Designing a minibinder against a YlbF family regulator

The site on this YlbF family regulator from Vallitalea posed a problem of mixed chemistry. Its largely helical surface set methionines, leucines and aromatic rings among amides and acidic side chains, so a binder had to cover greasy patches while leaving polar groups with partners or access to water. All the structures and binding changes described here came from a model assessing predicted complexes, and none was measured.

Target sequence: MDIEKKTMEIINLIKNTEEFKNAKDIRSRILKDANLTAMIKNFQSRQAELYRRNLPPQQMELEMKKIADNFERMSSNTIIKDYAQAVQQVQGIIYNSNMTILESIDEELNI

Starting binder sequence: DEYDEFKLFLYFSRFRKIARAYREARRRGGSPEEIEQLRQFLINLRNNLKDFRSNLDPDSKLSKYAKFLLRMIRSALS

The predicted pose of the binder on its target:
């Protein structure tokens, strides 16, 4: 059985959900607005910088709080808020699928 | 904490980037120094995530997601 092929089929099903279509629609509206695009790119750049640091837990929590506060300020814009919520819904689908796989495997392998 | 879900999202995002870089470096035969640095990033991520999870309600959905991510990090390290 080709696990990679079946994985691609699952990915296509996710891309056909209303949640994914909504997230893509909002994303396209953001990309047509230079100011909103710049805000999202700046936010992503701050996340990328955090990924390159090897911080102890206390400092990591402080930096994550700064990112969360910045995101809260960005979310005062309704389009940004709607996009964040739409992406979170898609992430929920992905997490639920992954959890189902993990729980099924753990049950059979006694791990 | 009202930010716990957002923080977990950041942990997943960081894991995806590091794990992809680690897998690609190993596949193309990157330097031992590069591979070891990426491995240390995964170890640090695991340690930070363990601490984060210890502050969650153990019966919560977020705790289960964090446990799942910890298993993925351990798999990537093995």
């Amino acid at each position: 059985m080709d696990i990679e092929k079946k994985t691609m089929e699952i990915i296509n099903l996710i891309k056909n959900t209303e949640e994914f279509k909504n997230a893509k629609d909002i994303r396209s509206r953001i990309l047509k607005d230079a100011n909103l695009t710049a805000m999202i790119k700046n936010f992503q750049s701050r996340q990328a910088e955090l990924y390159r640091r090897n911080l102890p837990p206390q400092q990591m929590e402080l930096e994550m709080k700064k990112i969360a506060d910045n995101f809260e300020r960005m979310s005062s814009n309704t389009i940004i808020k709607d996009y964040a919520q739409a992406v979170q819904q898609v992430q929920g689908i992905i997490y639920n699928s992954n959890m189902t796989i993990l729980e099924s495997i753990d049950e059979e392998l006694n791990i | 904490d009202e930010y716990d879900e957002f923080k977990l999202f950041l942990y997943f995002s960081r894991f995806r980037k590091i794990a992809r870089a680690y897998r690609e470096a190993r596949r193309r035969g990157g330097s031992p120094e590069e591979i070891e640095q990426l491995r240390q990033f995964l170890i640090n991520l695991r340690n930070n995530l363990k601490d984060f999870r210890s502050n969650l309600d153990p019966d919560s959905k977020l705790s289960k997601y964090a446990k799942f991510l910890l298993r993925m990090i351990r798999s990537a390290l093995s």

The 78-residue binder began with its first helix against the target's Phe43, Tyr51 and Met64, its second along the loop from Asn54 to Pro57, and its third over Tyr95, Met99 and Leu102. Each mutant was compared with its parent, the best design up to that point.

1. F68Y left predicted binding essentially unchanged, and the parent was kept. In the binder's third helix, Phe68 had rested on the target's Asn98, Met99 and Leu102. Tyrosine preserved the ring and added a hydroxyl, but the mutant could not be placed with confidence, so any role for that group remained unknown.

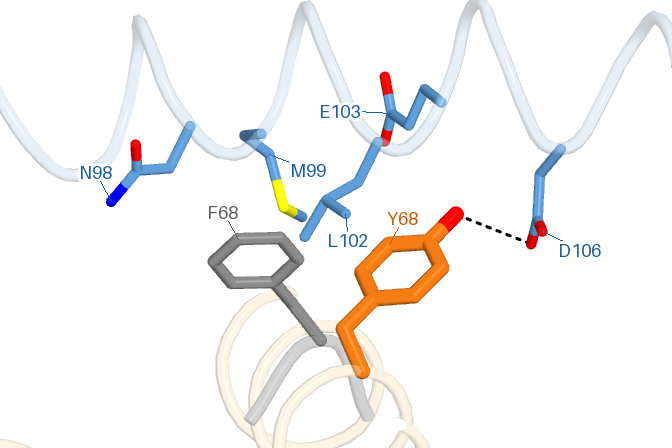
F68Y beside the target's Asn98, Met99 and Leu102, with the old side chain in gray, the new one in orange and target residues in blue. Only one of the repeated predictions is pictured each time, with dashes for its possible hydrogen bonds; the text counts only contacts that most of the models share.

2. E5Q was computed to be unfavorable and was dropped. Glu5, in the binder's first helix, had hydrogen-bonded to the target's Gln88. Glutamine can also form such bonds, so the charged carboxylate may have been the better acceptor, although no reliable structure of the mutant was available to check this.

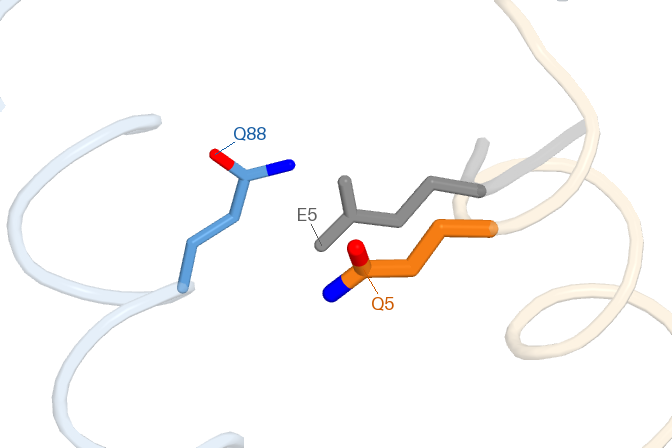
E5Q and the target's Gln88.

3. With N44Q, N48E and Y65H together, the modelled interaction got weaker, and the parent stayed. The binder's Asn44 and Asn48, in the second helix, had both hydrogen-bonded to the backbone of target Leu55, while its Tyr65 lay on target Tyr95 and Met99. Longer side chains may have overshot that backbone, but the mutant's placement was uncertain and no single substitution could be blamed.

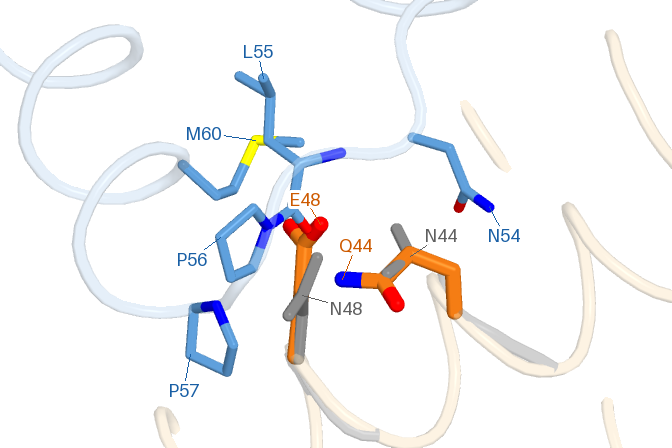
N44Q and N48E, laid onto the parent's pose, near target residues Asn54 to Pro57 and Met60.

4. K7Y was expected to reduce affinity and was set aside. Lys7 of the first helix had formed a salt bridge with the target's Glu61 and leaned on its Met64. A neutral ring could not replace the charge pairing, a plausible cost, though the model gave no dependable picture of the mutant.

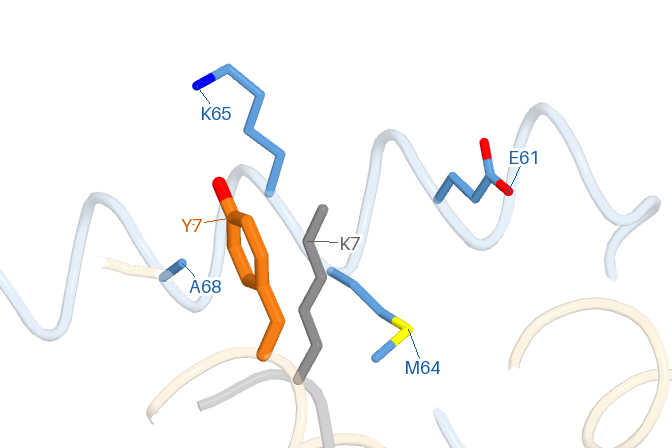
K7Y among the target's Glu61, Met64, Lys65 and Ala68.

5. The pair Y65K and F68Y was computed to be favorable and became the parent. The binder's Lys65 still lay against target Tyr95, without the old tyrosine's contact with Met99 or hydrogen bond to Asn96. Its Tyr68 covered target Met99 and Leu102, while its Phe12 left Tyr95. Since F68Y alone had been neutral, the gain seemed to need Y65K, by itself or in combination, but the contacts did not explain it.

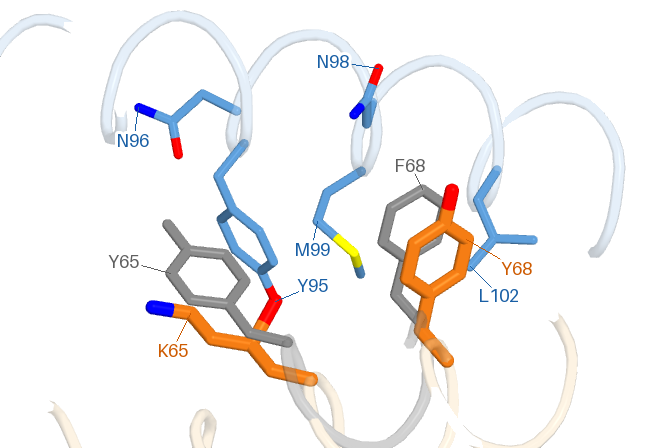
Y65K and F68Y facing the target's Tyr95, Asn96, Asn98, Met99 and Leu102.

6. K17M was expected to enhance affinity and was carried forward. In this parent, Lys17 of the first helix had no stable partner, whereas methionine settled against the target's Ala48 and Tyr51. A flexible, uncharged chain probably suited that nonpolar patch better than one ending in a charge. Elsewhere, binder Asn44 gained a hydrogen bond to the backbone of target Asn54, and binder Phe9 lost contact with target Gln91.

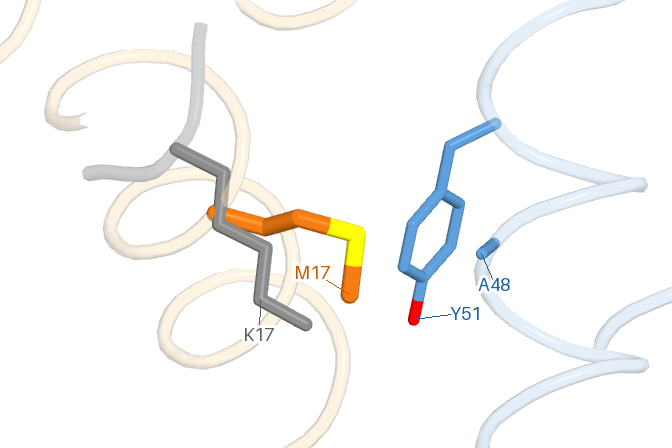
K17M next to the target's Ala48 and Tyr51.

7. Combining L10F and R14L in the first helix made the mutant far less likely to bind, by the model, and neither was retained. Binder Leu10 had sat against target Met64 and Ile67. Phenylalanine also reached target Gln47 and Leu50 but lost a backbone hydrogen bond to Tyr51, a residue that Leu14 touched as Arg14 had. The binder shifted, giving up hydrogen bonds to target Asp69 and Asn54. The larger ring may have forced this movement, although its effect was not separated from that of R14L.

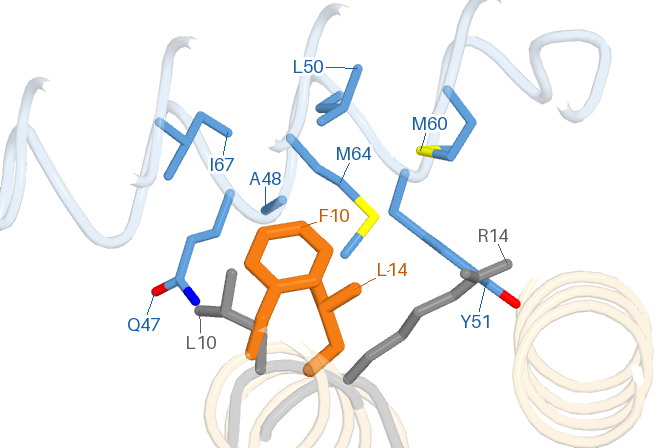
L10F and R14L with the target's Gln47, Leu50, Tyr51, Met64 and Ile67.

8. R14K, F52V and K64D together were expected to hurt binding, so the parent remained. Binder Lys14 kept the arginine's contact with target Tyr51. Binder positions 52 and 64 had only grazed target Glu61 and Tyr95, and the first of those contacts disappeared. Hydrogen bonds to target Asp69 and the Asn54 backbone were lost, while one to Glu61 formed. An added negative charge near an acidic surface might have contributed, but the cause was unresolved.

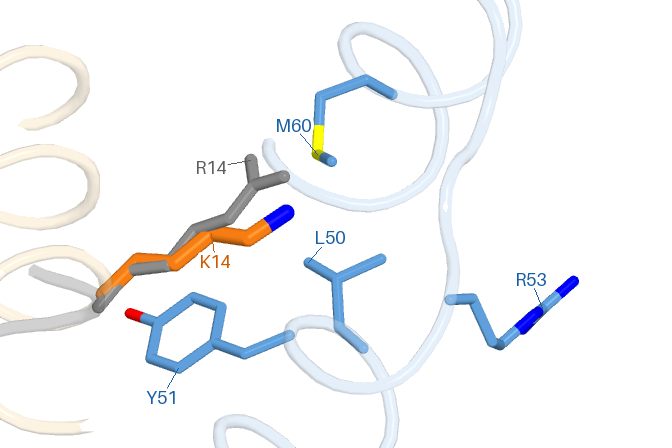
R14K near the target's Leu50, Tyr51, Arg53 and Met60.

9. E2K made the modelled interaction much stronger and gave a new parent. Glu2, in the binder's N-terminal loop, had no lasting contact in the parent and had lain near the like-charged target Glu72 in the starting design. Lysine formed a salt bridge with that glutamate. Turning possible repulsion into attraction probably explained the gain, which came even though binder Phe6 and Leu10 drew away from target Ile67.

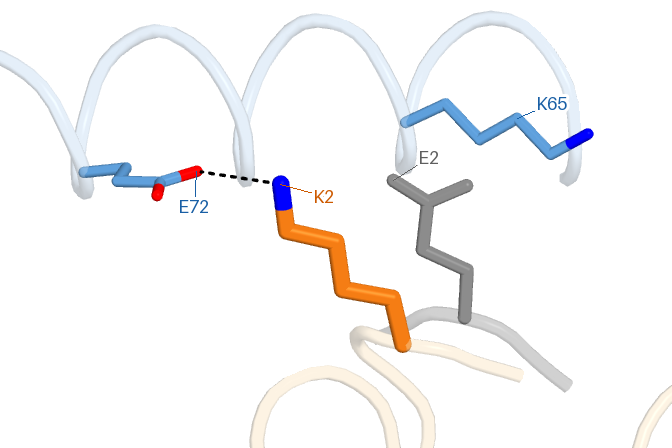
E2K with the target's Lys65 and Glu72.

10. The combination of F6L, Y11F and D51S was computed to be strongly unfavorable and was discarded. In the parent, binder Phe6 had lain on target Ala68 and Phe71, Tyr11 on target Met64, and Asp51 on target Pro57. Shrinking the ring at position 6 could have left a hydrophobic gap, but with three substitutions and no trustworthy placement, this remained a conjecture.

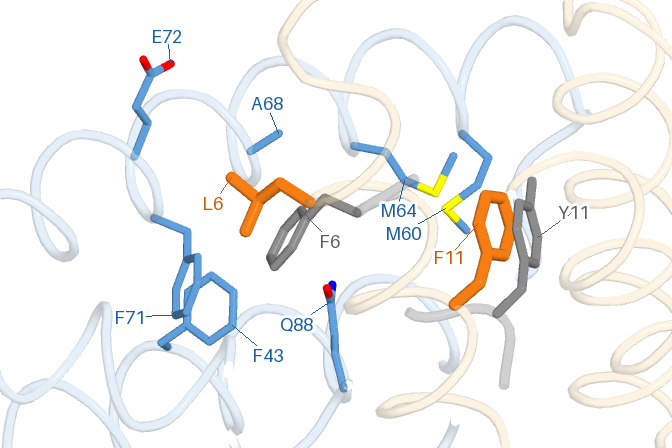
F6L and Y11F with the target's Phe43, Met64, Ala68 and Phe71.

11. Y3W was expected to reduce affinity sharply, and tyrosine was kept. From the binder's N-terminal loop, Tyr3 had rested on target Ala68 and Asp69 and hydrogen-bonded to Asp69 and Glu72. Tryptophan lay instead across target Met64, Lys65 and Ala68. Both hydrogen bonds vanished, as did binder Lys2's salt bridge. New contacts along the first helix apparently could not make up for the loss of this polar network.

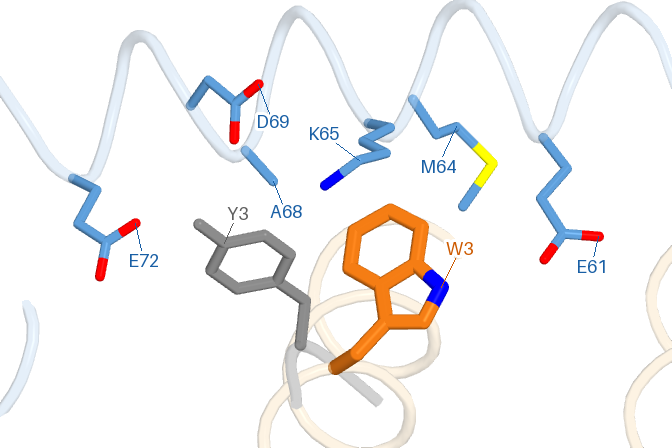
Y3W with the target's Met64, Lys65, Ala68, Asp69 and Glu72.

12. With R14M, R27K and D51H, the mutant was more likely to bind, by the model, and it replaced the parent. Binder Met14 extended the arginine's contact with target Tyr51 to Gln47 and Leu50. Binder His51 lay on target Pro57 as aspartate had, and position 27 had no consistent contact before or after. The binder's Glu5 also regained target Gln88, and its Phe6 and Phe9 met target Ile67 and Phe43. Methionine's broader packing was a plausible contributor, though it was never tested alone.

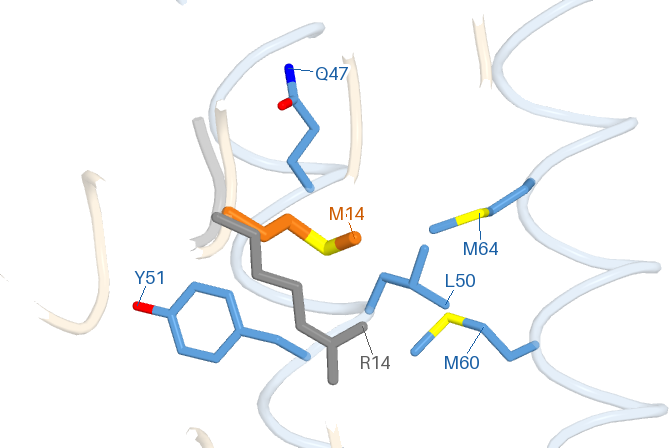
R14M beside the target's Gln47, Leu50 and Tyr51.

13. F52Y was computed to be neutral and was not adopted. Either ring at this position in the binder's second helix only brushed the target's Glu61, so the hydroxyl apparently had little to engage. Binder Asp1 also came close to that like-charged glutamate.

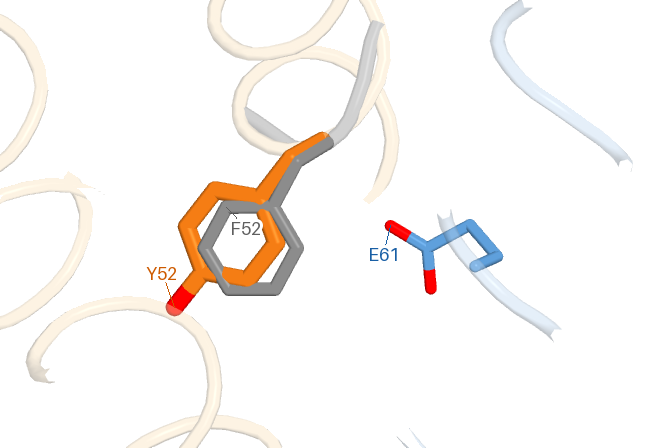
F52Y and the target's Glu61.

14. N47R was expected neither to help nor to hurt, leaving the parent in place. Asn47 of the binder's second helix had lacked a regular partner, while arginine reached the target's Pro56 and Pro57. However, binder Tyr3 lost contact with target Lys65, and binder Lys64 lost a salt bridge to target Glu103. These changes may have offset the added packing.

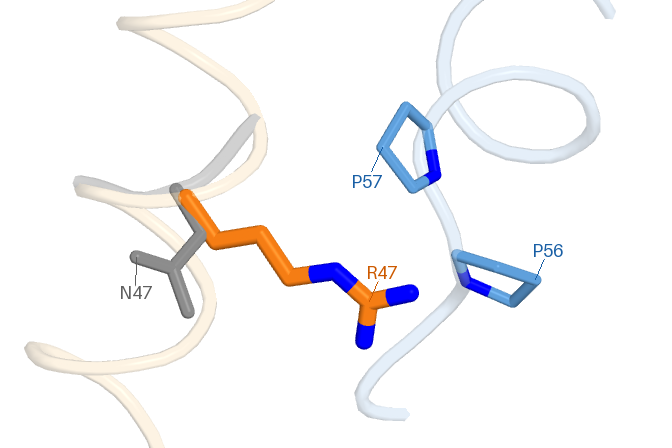
N47R near the target's Pro56 and Pro57.

15. Under F9N, Y11F and Q40G, the modelled interaction stayed about as strong, and the parent was retained. Binder Asn9 exchanged the ring's contact with target Phe43 for a hydrogen bond to Gln88, which binder Glu5 released. Binder Phe11 still covered target Met64, and position 40 remained marginal to target Asn54. The hydroxyl at position 11 thus looked dispensable here, making Y11F a less likely culprit in mutant 10.

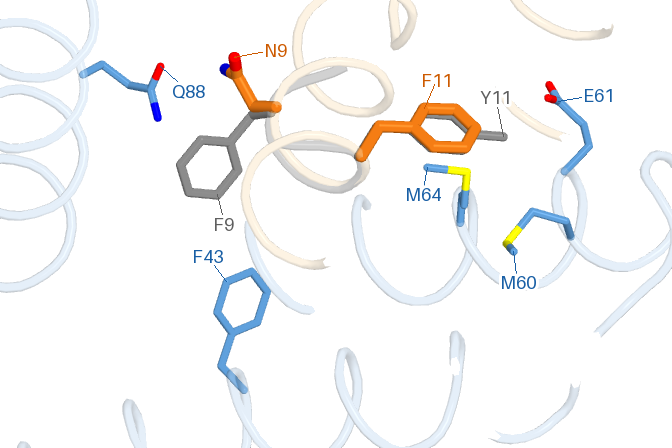
F9N and Y11F with the target's Phe43, Met64 and Gln88.

16. S13H, K64H and R71N were together computed to be unfavorable and were not kept. Binder His13 lay against target Gln47 without the serine's hydrogen bond. In the third helix, Lys64 and Arg71 had formed salt bridges with target Glu103 and Asp106, and their shorter replacements made neither. Contact with target Leu102 at position 71 went too. Losing these polar pairings probably mattered, though their separate costs were unknown.

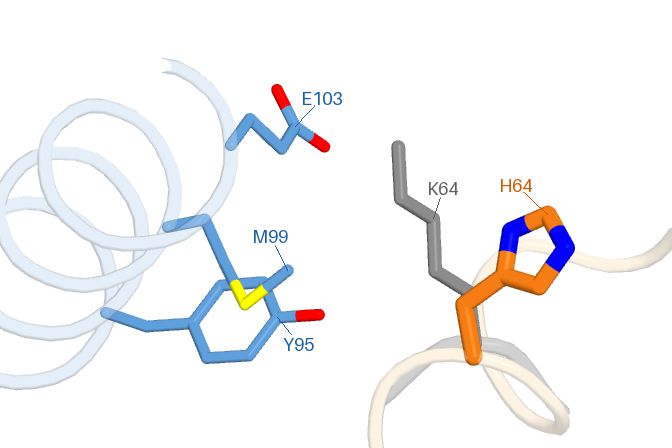
K64H near the target's Tyr95, Met99 and Glu103.

The best design was mutant 12, carrying E2K, R14M, K17M, R27K, D51H, Y65K and F68Y. Its interface was modelled with confidence, and it was predicted to bind far better than the starting design.

Final binder sequence: DKYDEFKLFLYFSMFRMIARAYREARKRGGSPEEIEQLRQFLINLRNNLKHFRSNLDPDSKLSKKAKYLLRMIRSALS

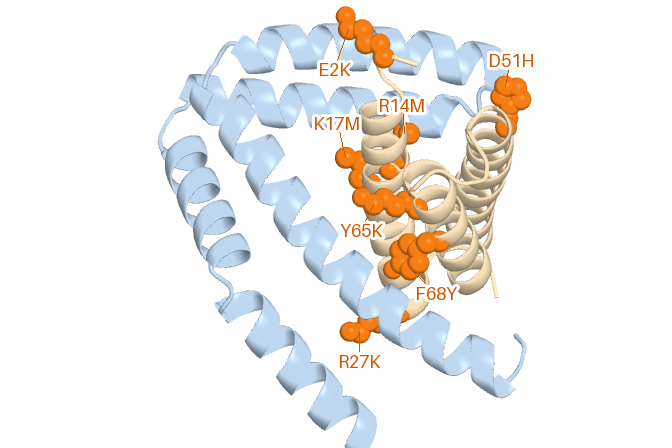
The whole final complex, with the target in pale blue, the binder in pale orange and side chains that differ from the start as orange spheres.

The predictions favored a binder with a nonpolar center and complementary polar edges. The clearest single-substitution evidence supported Lys2 facing target Glu72, Tyr3 bonding to target Asp69 and Glu72, Glu5 opposite target Gln88, Lys7 paired with target Glu61, and Met17 against target Tyr51.

With less certainty, because these positions changed in groups, the model favored hydrophobic Phe6, Leu10 and Met14 along the target's Phe43, Ile67 and Tyr51, and short hydrogen-bonding side chains at binder positions 13, 44 and 48. In the third helix it favored Lys65 and an aromatic ring at 68 over target Tyr95 and Met99, with cations at 64 and 71 reaching target Glu103 and Asp106. The changes to avoid were placing an acid near target Glu72, removing charges that had partners, and adding bulk at the expense of hydrogen bonds.